The target is Immunity protein 50 from Bacillaceae, or possibly one domain of it: MWNDYFSDDKFISMIYSNVPPLKNLRIEKIEISREGDRITIGFDLPMFPDKPPKKWLEKGYSTAFIEIDFFDIKEVNIQSNESSYRGDIEINKDNEADIFTVRIIGTVKTSIKAGVGIIQSVKGY

The starting binder is a nanobody of 123 residues: QVQLVESGGGLVQAGGSLRLSCAASESILSFVDVGWFRQAPGPEREFVATIYIRNNIAYYRNSVKGRFTISRDNAKNTVYLQMNNMKPEDTAVYYCAAYKAVRPDSFEYREYWGQGTQVTVSS

Backbone model:
């Protein structure tokens, strides 16, 4: 599953019995910062966790949101004719090149190649 | 405003070592990550290393793995870059950068960076 490429995926693995594939997602943001040295993608996971943190239940949260950071940017392409971004996200890591390859297919088309990828946060709302 | 001040740059012979410091004007526990990038002579700027505060995990560009180590001292609000076995291609201005949520519960973030410190590796 896509989370296996990340060195710190413990939280995501704890809250889902089966980590869902990244299909038909609401994509909140694609952010380019640090003068192009960081790219962050933020999106809703496709289903609420089956093993959510107790605080999420106490707060009445219904959605899991994830932010993934990329550094060592080799390539970025973002193309969109629409607002209200939705799509599939494909995340792979080439073991030989040690490169993350990210592709978003939907109302926004994105390609990213980066040497480093990190799950920054997983939050409820 | 967060301020970051780099220090520890200078001239070193190939094979030598330097330690860079990035002192923050506030607690580094409030940051997502603190890291380093460098700009060599010419237009290229490149990622070097970063450390994520939540889990204390460090990430490196491939060309510095095994030679460079990023660490932190929370009491001094400082992040360090230990650079060993330095090569002429490590010559650059090194910038510290930090990433922080605008508010504790916000999904909006800000980047902060310092003015840079020169590192020169002679052959």

The site lies across the target's strands and neighboring loops. The nanobody's CDR2 covers a hydrophobic patch of target F71, V116 and I118, with S7, D8 and D69 around it. CDR3 reaches toward target F65, E67 and Q120, while acidic side chains from CDR1 and CDR3 meet target R34 and R38.

All structures and binding outcomes here come from computation, and none has been measured. Numbering is sequential along each chain and follows no antibody scheme. Each variant is built on, and compared with, the best design so far, called the parent.

## Variant 1: D105G, F107R

With D105G and F107R in CDR3, the nanobody is predicted to bind better. F107 lay against target F65 and K123. Arginine keeps the F65 contact and the backbone hydrogen bond to target K29, and adds a salt bridge to E28 and a contact with Y125, though it sits near the positive R26.

Position 105 has no lasting target contact either way. The salt bridge is therefore the likelier explanation, but glycine could also change how the loop bends. Both substitutions carry forward.

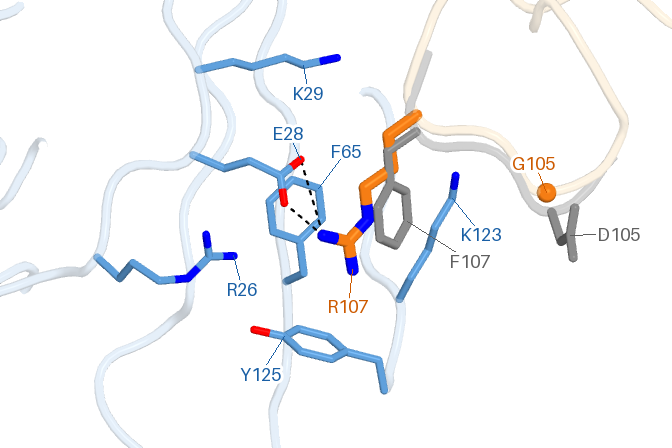
F107R and D105G with target E28, F65 and K123, showing old side chains in gray, new ones in orange and target residues in blue. Only one of the repeated predictions is pictured each time, with dashes for its possible hydrogen bonds; a bond that most other predictions lack is treated as absent in the text.

## Variant 2: L29S, Y99R, R107F

Combining L29S in CDR1 with Y99R and R107F in CDR3 leaves predicted binding about the same. Binder position 29 stays off the interface. R99 trades tyrosine's hydrogen bond to target E31 for a salt bridge to D69, close to the positive R34 and R38. Meanwhile, F107 gives up the bridge to target E28. A gain and a loss may be cancelling, and the parent stays.

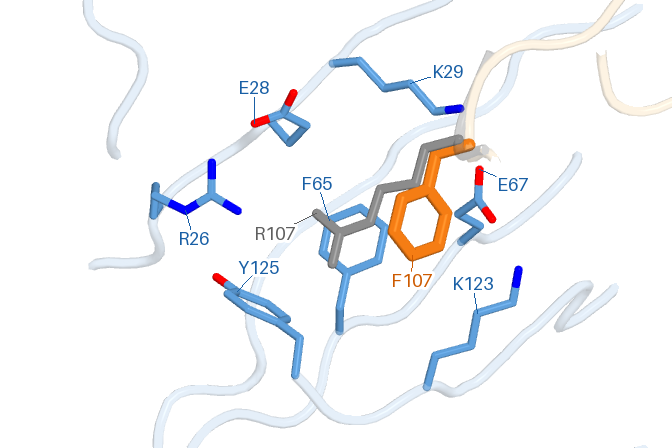
R107F beside target E28, F65 and K123.

## Variant 3: Y52L, Y59I

The CDR2 pair Y52L and Y59I is predicted to bind far worse. In the parent, Y52 hydrogen-bonds to target D69 and rests on F71, I118 and Q120, while Y59 bonds to S7 and covers V116 and I118. Leucine and isoleucine offer neither a broad ring nor a hydroxyl, which may be the trouble. The variant cannot be placed reliably on the target, so its contacts are unknown.

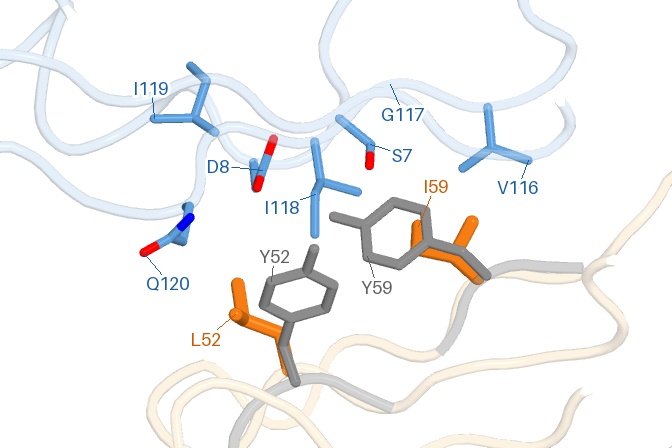
Y52L and Y59I with target S7, V116, I118 and Q120.

## Variant 4: I57E, Y99K, E108R

I57E in CDR2, together with Y99K and E108R in CDR3, makes a better predicted binder. K99 loses tyrosine's bond to target E31 but forms a salt bridge to D69 and a hydrogen bond to Q120. Its long, flexible side chain seems able to reach them despite lying against the positive R38.

Where I57 touched target D8, E57 hydrogen-bonds to S7, with D8's like charge nearby. Position 108 has no consistent target partner before or after. The credit cannot be divided, and all three substitutions enter the new parent.

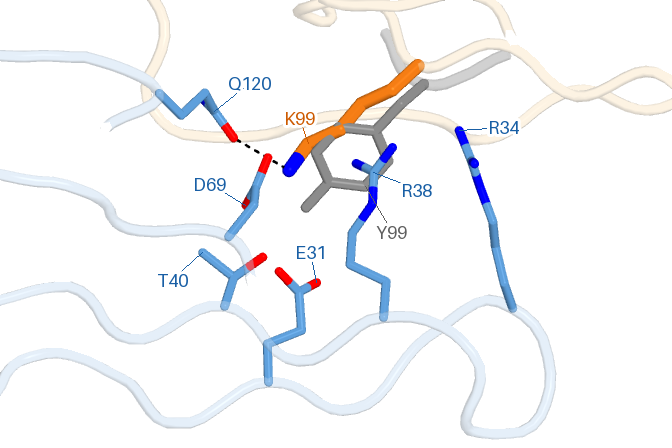
Y99K among target E31, R38, D69 and Q120.

## Variant 5: N55L, N56D

N55L and N56D in CDR2 give a poorer predicted binder. Leucine still touches target D8 but cannot hydrogen-bond to it as asparagine did. The neighboring binder residue R54 also loses its salt bridge to D8 and its bond to the I119 backbone. Position 56 makes no regular contact, so the likely cost is a disturbed polar network around D8. The parent is kept.

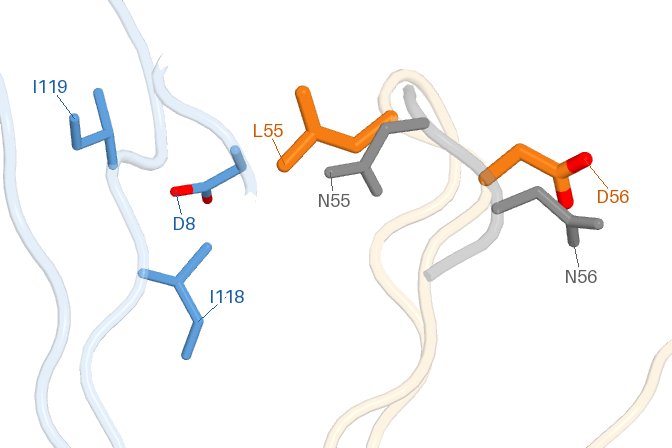
N55L and N56D near target D8, I118 and I119.

## Variant 6: V32N, N55Y, Y59F

Predicted binding falls sharply with V32N in CDR1 and N55Y and Y59F in CDR2. N32 touches target Q120 just as valine did. Y55 bonds to the target's I119 backbone in place of D8, and binder R54 loses its links to both. F59 meets target D8 and I118, but no longer reaches V116 and has no hydroxyl for S7. Keeping a ring at 59 is not enough in this combination.

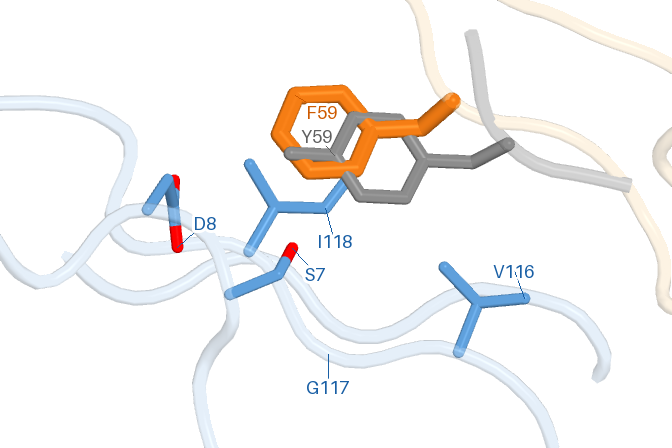
Y59F with target S7, D8, V116 and I118.

## Variant 7: K99N, R107A

Making K99N and R107A in CDR3 yields a much poorer predicted binder. Asparagine only grazes target R34 and R38, leaving D69 and Q120 without their lysine partner. Alanine preserves the backbone bond to target K29, which needs no particular side chain, but reaches neither E28 nor F65. Removing two salt bridges at once plausibly explains the size of the drop.

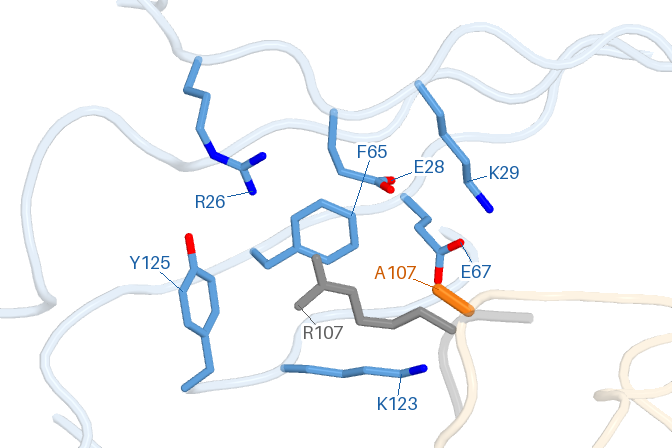
R107A near target E28, K29 and F65.

## Variant 8: V32L, E57N, Y59E

The variant with V32L in CDR1 and E57N and Y59E in CDR2 is predicted to bind far worse. No trustworthy complex emerges, so only the parent offers clues. There, V32 touches target Q120, and both E57 and Y59 bond to S7. Glutamate at 59 would put a charge where a ring covered target V116 and I118, not far from the acidic D8, which looks like a poor match.

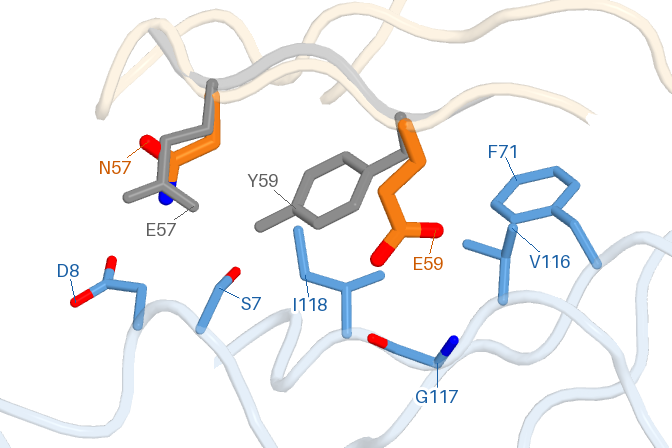
Y59E and E57N, overlaid on the parent's pose, with target S7, D8, V116 and I118.

## Variant 9: E57I, K99Y, R107F

E57I, K99Y and R107F restore three starting residues, and the result is predicted to bind much worse. Y99 regains target E31 and F107 regains K123, but the salt bridges to D69 and E28 disappear. I57 drops the bond to target S7 and only brushes D8, while binder R54 loses D8 and the I119 and Q120 backbone. Since G105 and R108 remain, those two evidently cannot sustain the earlier gains by themselves.

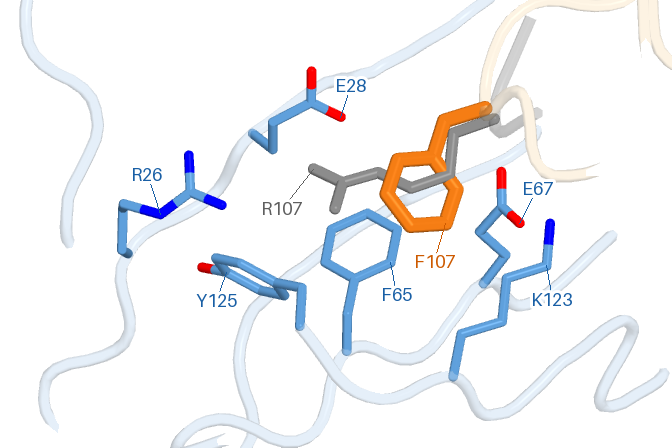
R107F with target R26, E28, F65 and K123.

## Variant 10: D33L, N55D, R107L

D33L, N55D and R107L, one in each CDR, produce a far poorer predicted binder. Its placement is too uncertain to read contacts from. Judging by the parent, the leucines would remove D33's salt bridges to target R34 and R38, and R107's bridge to E28. D55 would set a negative charge beside target D8. Any of these could contribute.

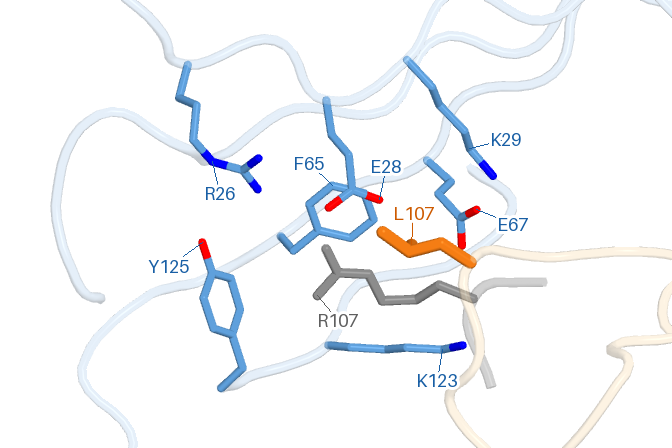
R107L, superimposed on the parent's pose, near target E28, K29 and F65.

## Variant 11: D33V, Y109P

With D33V in CDR1 and Y109P in CDR3, predicted binding is again far worse, and no dependable pose is found. Valine has no charge to offer target R34 and R38. In the parent, Y109 lies against target E67 and hydrogen-bonds to it and to Q120. Proline cannot reproduce those bonds, and its rigid backbone may also distort the loop.

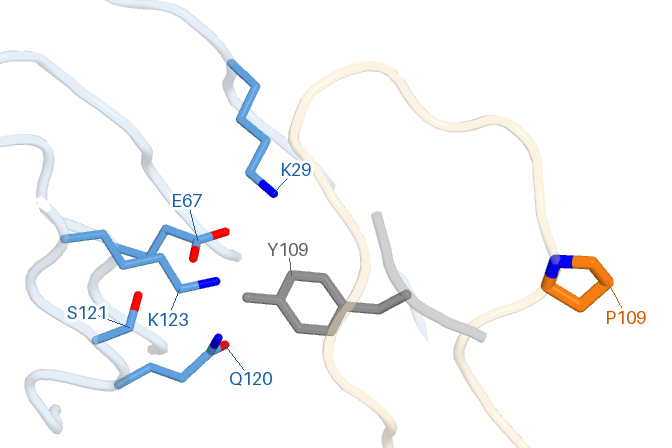
Y109P, laid onto the parent's pose, with target E67, Q120 and K123.

## Variant 12: Y59I, K99G, R107W

Y59I in CDR2 plus K99G and R107W in CDR3 is predicted to bind much worse. I59 still covers target V116 and I118, but loses S7. Glycine gives up lysine's bonds to target D69 and Q120, and W107 touches F65 without bonding to E28 or K29. Binder R54 loses its bonds too. Much of the hydrophobic contact survives, suggesting that it cannot stand in for the polar links.

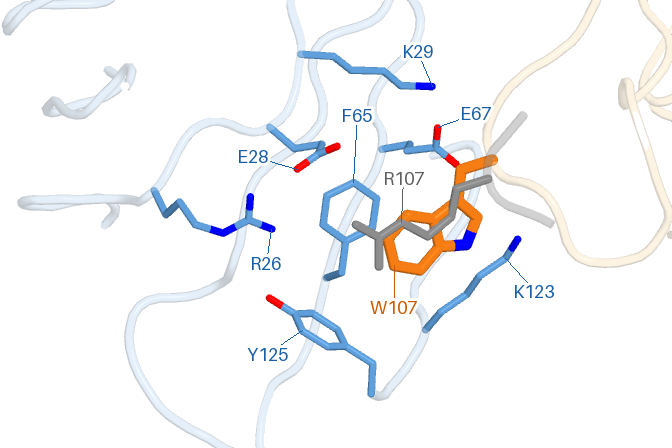
W107 replacing R107 beside target E28, K29 and F65.

## Variant 13: Y59R, E111D

Y59R in CDR2 and E111D in CDR3 make a poorer predicted binder. D111 keeps glutamate's salt bridges to target R34 and R38. R59 loses target S7 but stays on V116 and I118, bonds to the G117 backbone and forms a salt bridge to D8. However, binder R54 and N55 both lose their hold on D8. The new bridge may simply displace existing partners, so counting it as a gain would mislead.

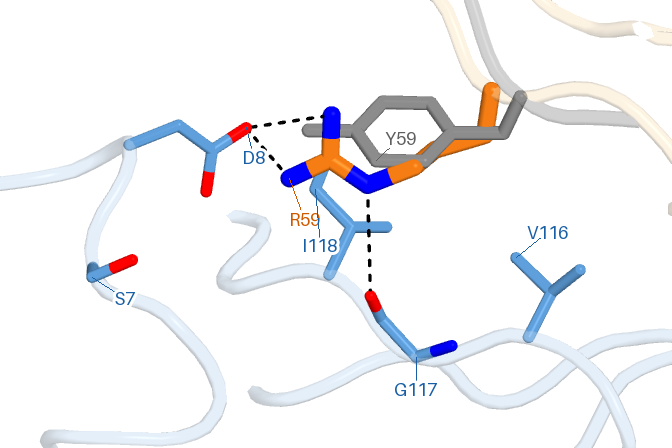
Y59R among target S7, D8, G117 and I118.

## Variant 14: N55K, A97V, Y109W

The trio of N55K in CDR2 and A97V and Y109W in CDR3 is predicted to bind far worse. K55 takes up target D8 and the I119 backbone, but binder R54 loses both. V97 touches target R34, as alanine did. W109 makes only glancing contact with target K29, and the bonds to E67 and Q120 vanish. The larger ring, lacking a hydroxyl, seems ill-suited to this polar spot.

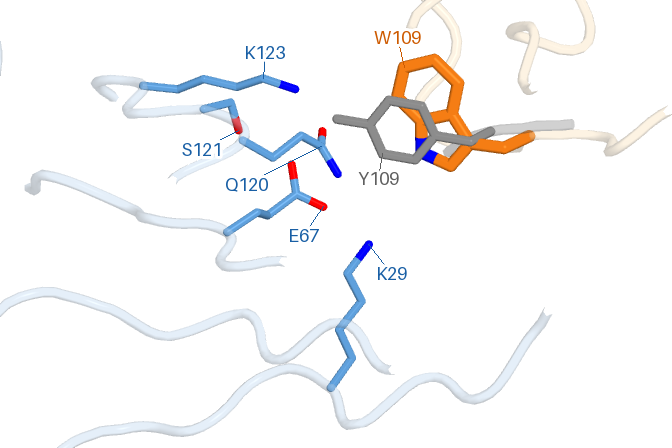
Y109W near target K29, E67 and Q120.

## Variant 15: Y52F, K99Q

Y52F in CDR2 with K99Q in CDR3 is predicted to bind worse. Phenylalanine keeps the ring's contacts with target F71, I118 and Q120, but cannot hydrogen-bond to D69. Q99 bonds to target R38 in place of D69 and Q120, and binder D33 loses its bridge to R38. Target D69 thus loses two partners together, a likely reason for the decline.

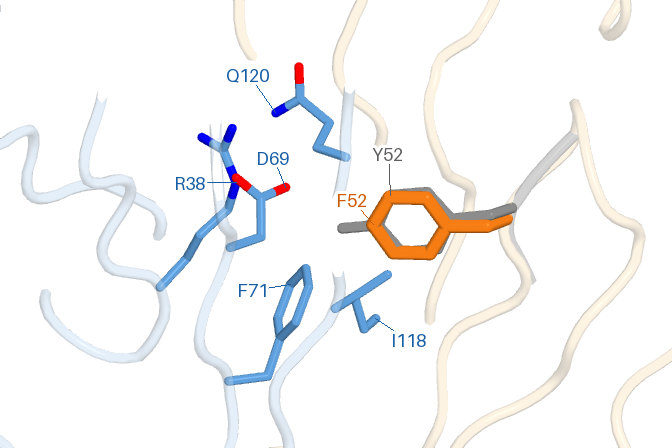
Y52F with target D69, F71, I118 and Q120.

## Variant 16: R107H, E111M

R107H and E111M in CDR3 leave predicted binding essentially unchanged. Histidine replaces the salt bridge to target E28 with a hydrogen bond and keeps the K29 and F65 contacts. Methionine rests against target R38 but forfeits the bridges to R34 and R38. That loss appears tolerable here, perhaps because binder D33 still pairs with both arginines. The parent remains in place.

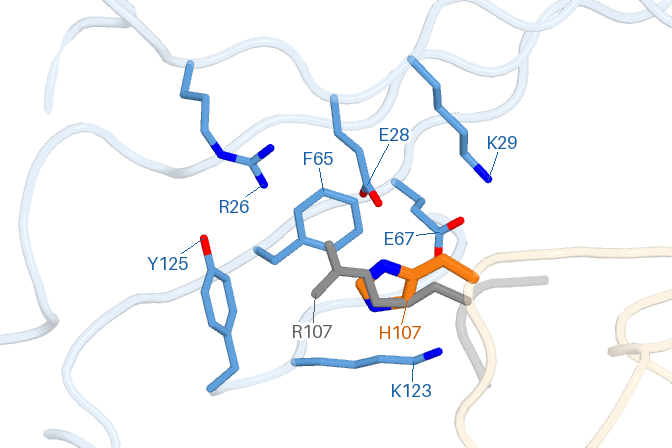
R107H beside target E28, K29 and F65.

## Variant 17: Y52L, Y59D, E111D

Y52L and Y59D in CDR2, joined by E111D in CDR3, give a far poorer predicted binder with no reliable placement. Aspartate at 111 reached target R34 and R38 in variant 13, so suspicion falls mainly on the missing tyrosines. Both rings would leave the hydrophobic patch, and D59 would bring an acid near target V116, I118 and D8.

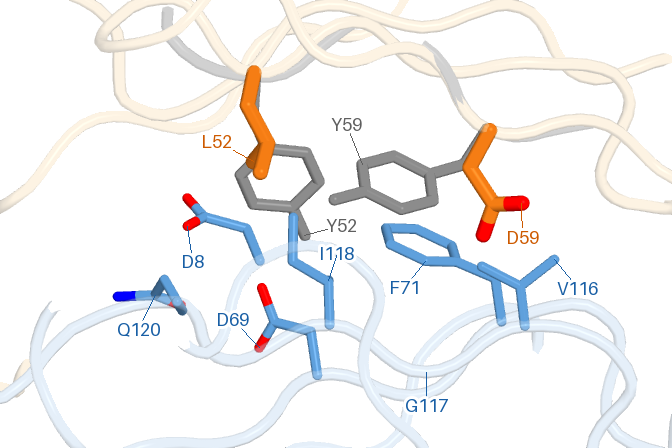
Y52L and Y59D, overlaid on the parent's pose, with target D8, D69, F71 and I118.

## Variant 18: D33P, Y52L, A97F

D33P, Y52L and A97F, spread across the three CDRs, are predicted to weaken binding greatly. Proline loses the salt bridges to target R34 and R38 and only skims D69. L52 touches target D8, having left D69, F71, I118 and Q120, while F97 shifts from R34 to R38. Binder R45 also loses its bridge to target E35, suggesting that the disturbance extends to the framework.

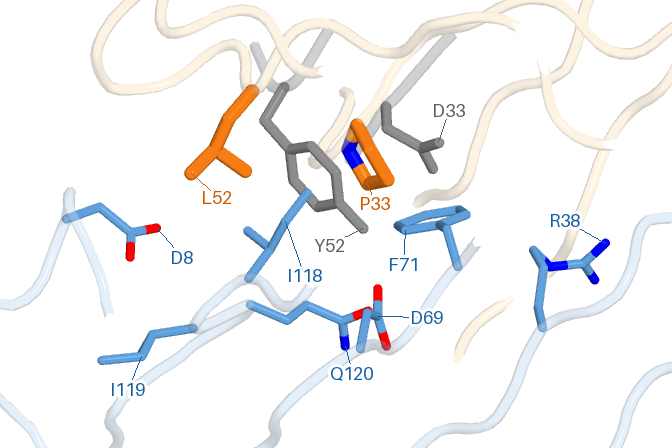
Y52L and D33P with target D8, R38, D69 and F71.

## What the target wants

The best design is variant 4, carrying I57E, Y99K, D105G, F107R and E108R. It is predicted to bind better than the start, with a confidently modelled interface.

Its sequence is: QVQLVESGGGLVQAGGSLRLSCAASESILSFVDVGWFRQAPGPEREFVATIYIRNNEAYYRNSVKGRFTISRDNAKNTVYLQMNNMKPEDTAVYYCAAKKAVRPGSRRYREYWGQGTQVTVSS

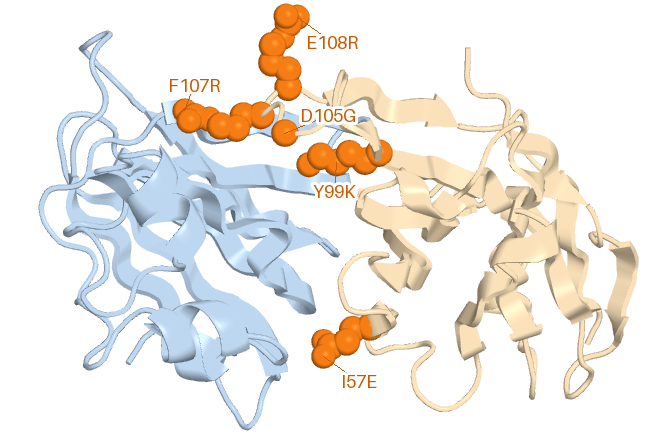
The final complex, with the target in pale blue, the binder in pale orange and side chains that differ from the start as orange spheres.

Every variant changed several residues, so preferences at single positions are inferences. The predictions favor tyrosines at binder positions 52 and 59, with rings over target F71, V116 and I118 and hydroxyls reaching D69 and S7. They also favor Y109 for target E67 and Q120, and the R54 and N55 pair around target D8.

In CDR3, they favor long, positive side chains: lysine at 99 for target D69 and arginine at 107 for E28, although histidine at 107 appears tolerated. Binder D33 is best kept acidic for target R34 and R38, while position 111 looks more forgiving. Framework R45, R61 and K65, never varied, add salt bridges to target E35, D72 and D98.

The predictions argue against replacing the three tyrosines, shortening the side chains at 99 and 107 together, or adding positive residues at 55 or 59 that compete with R54 for target D8.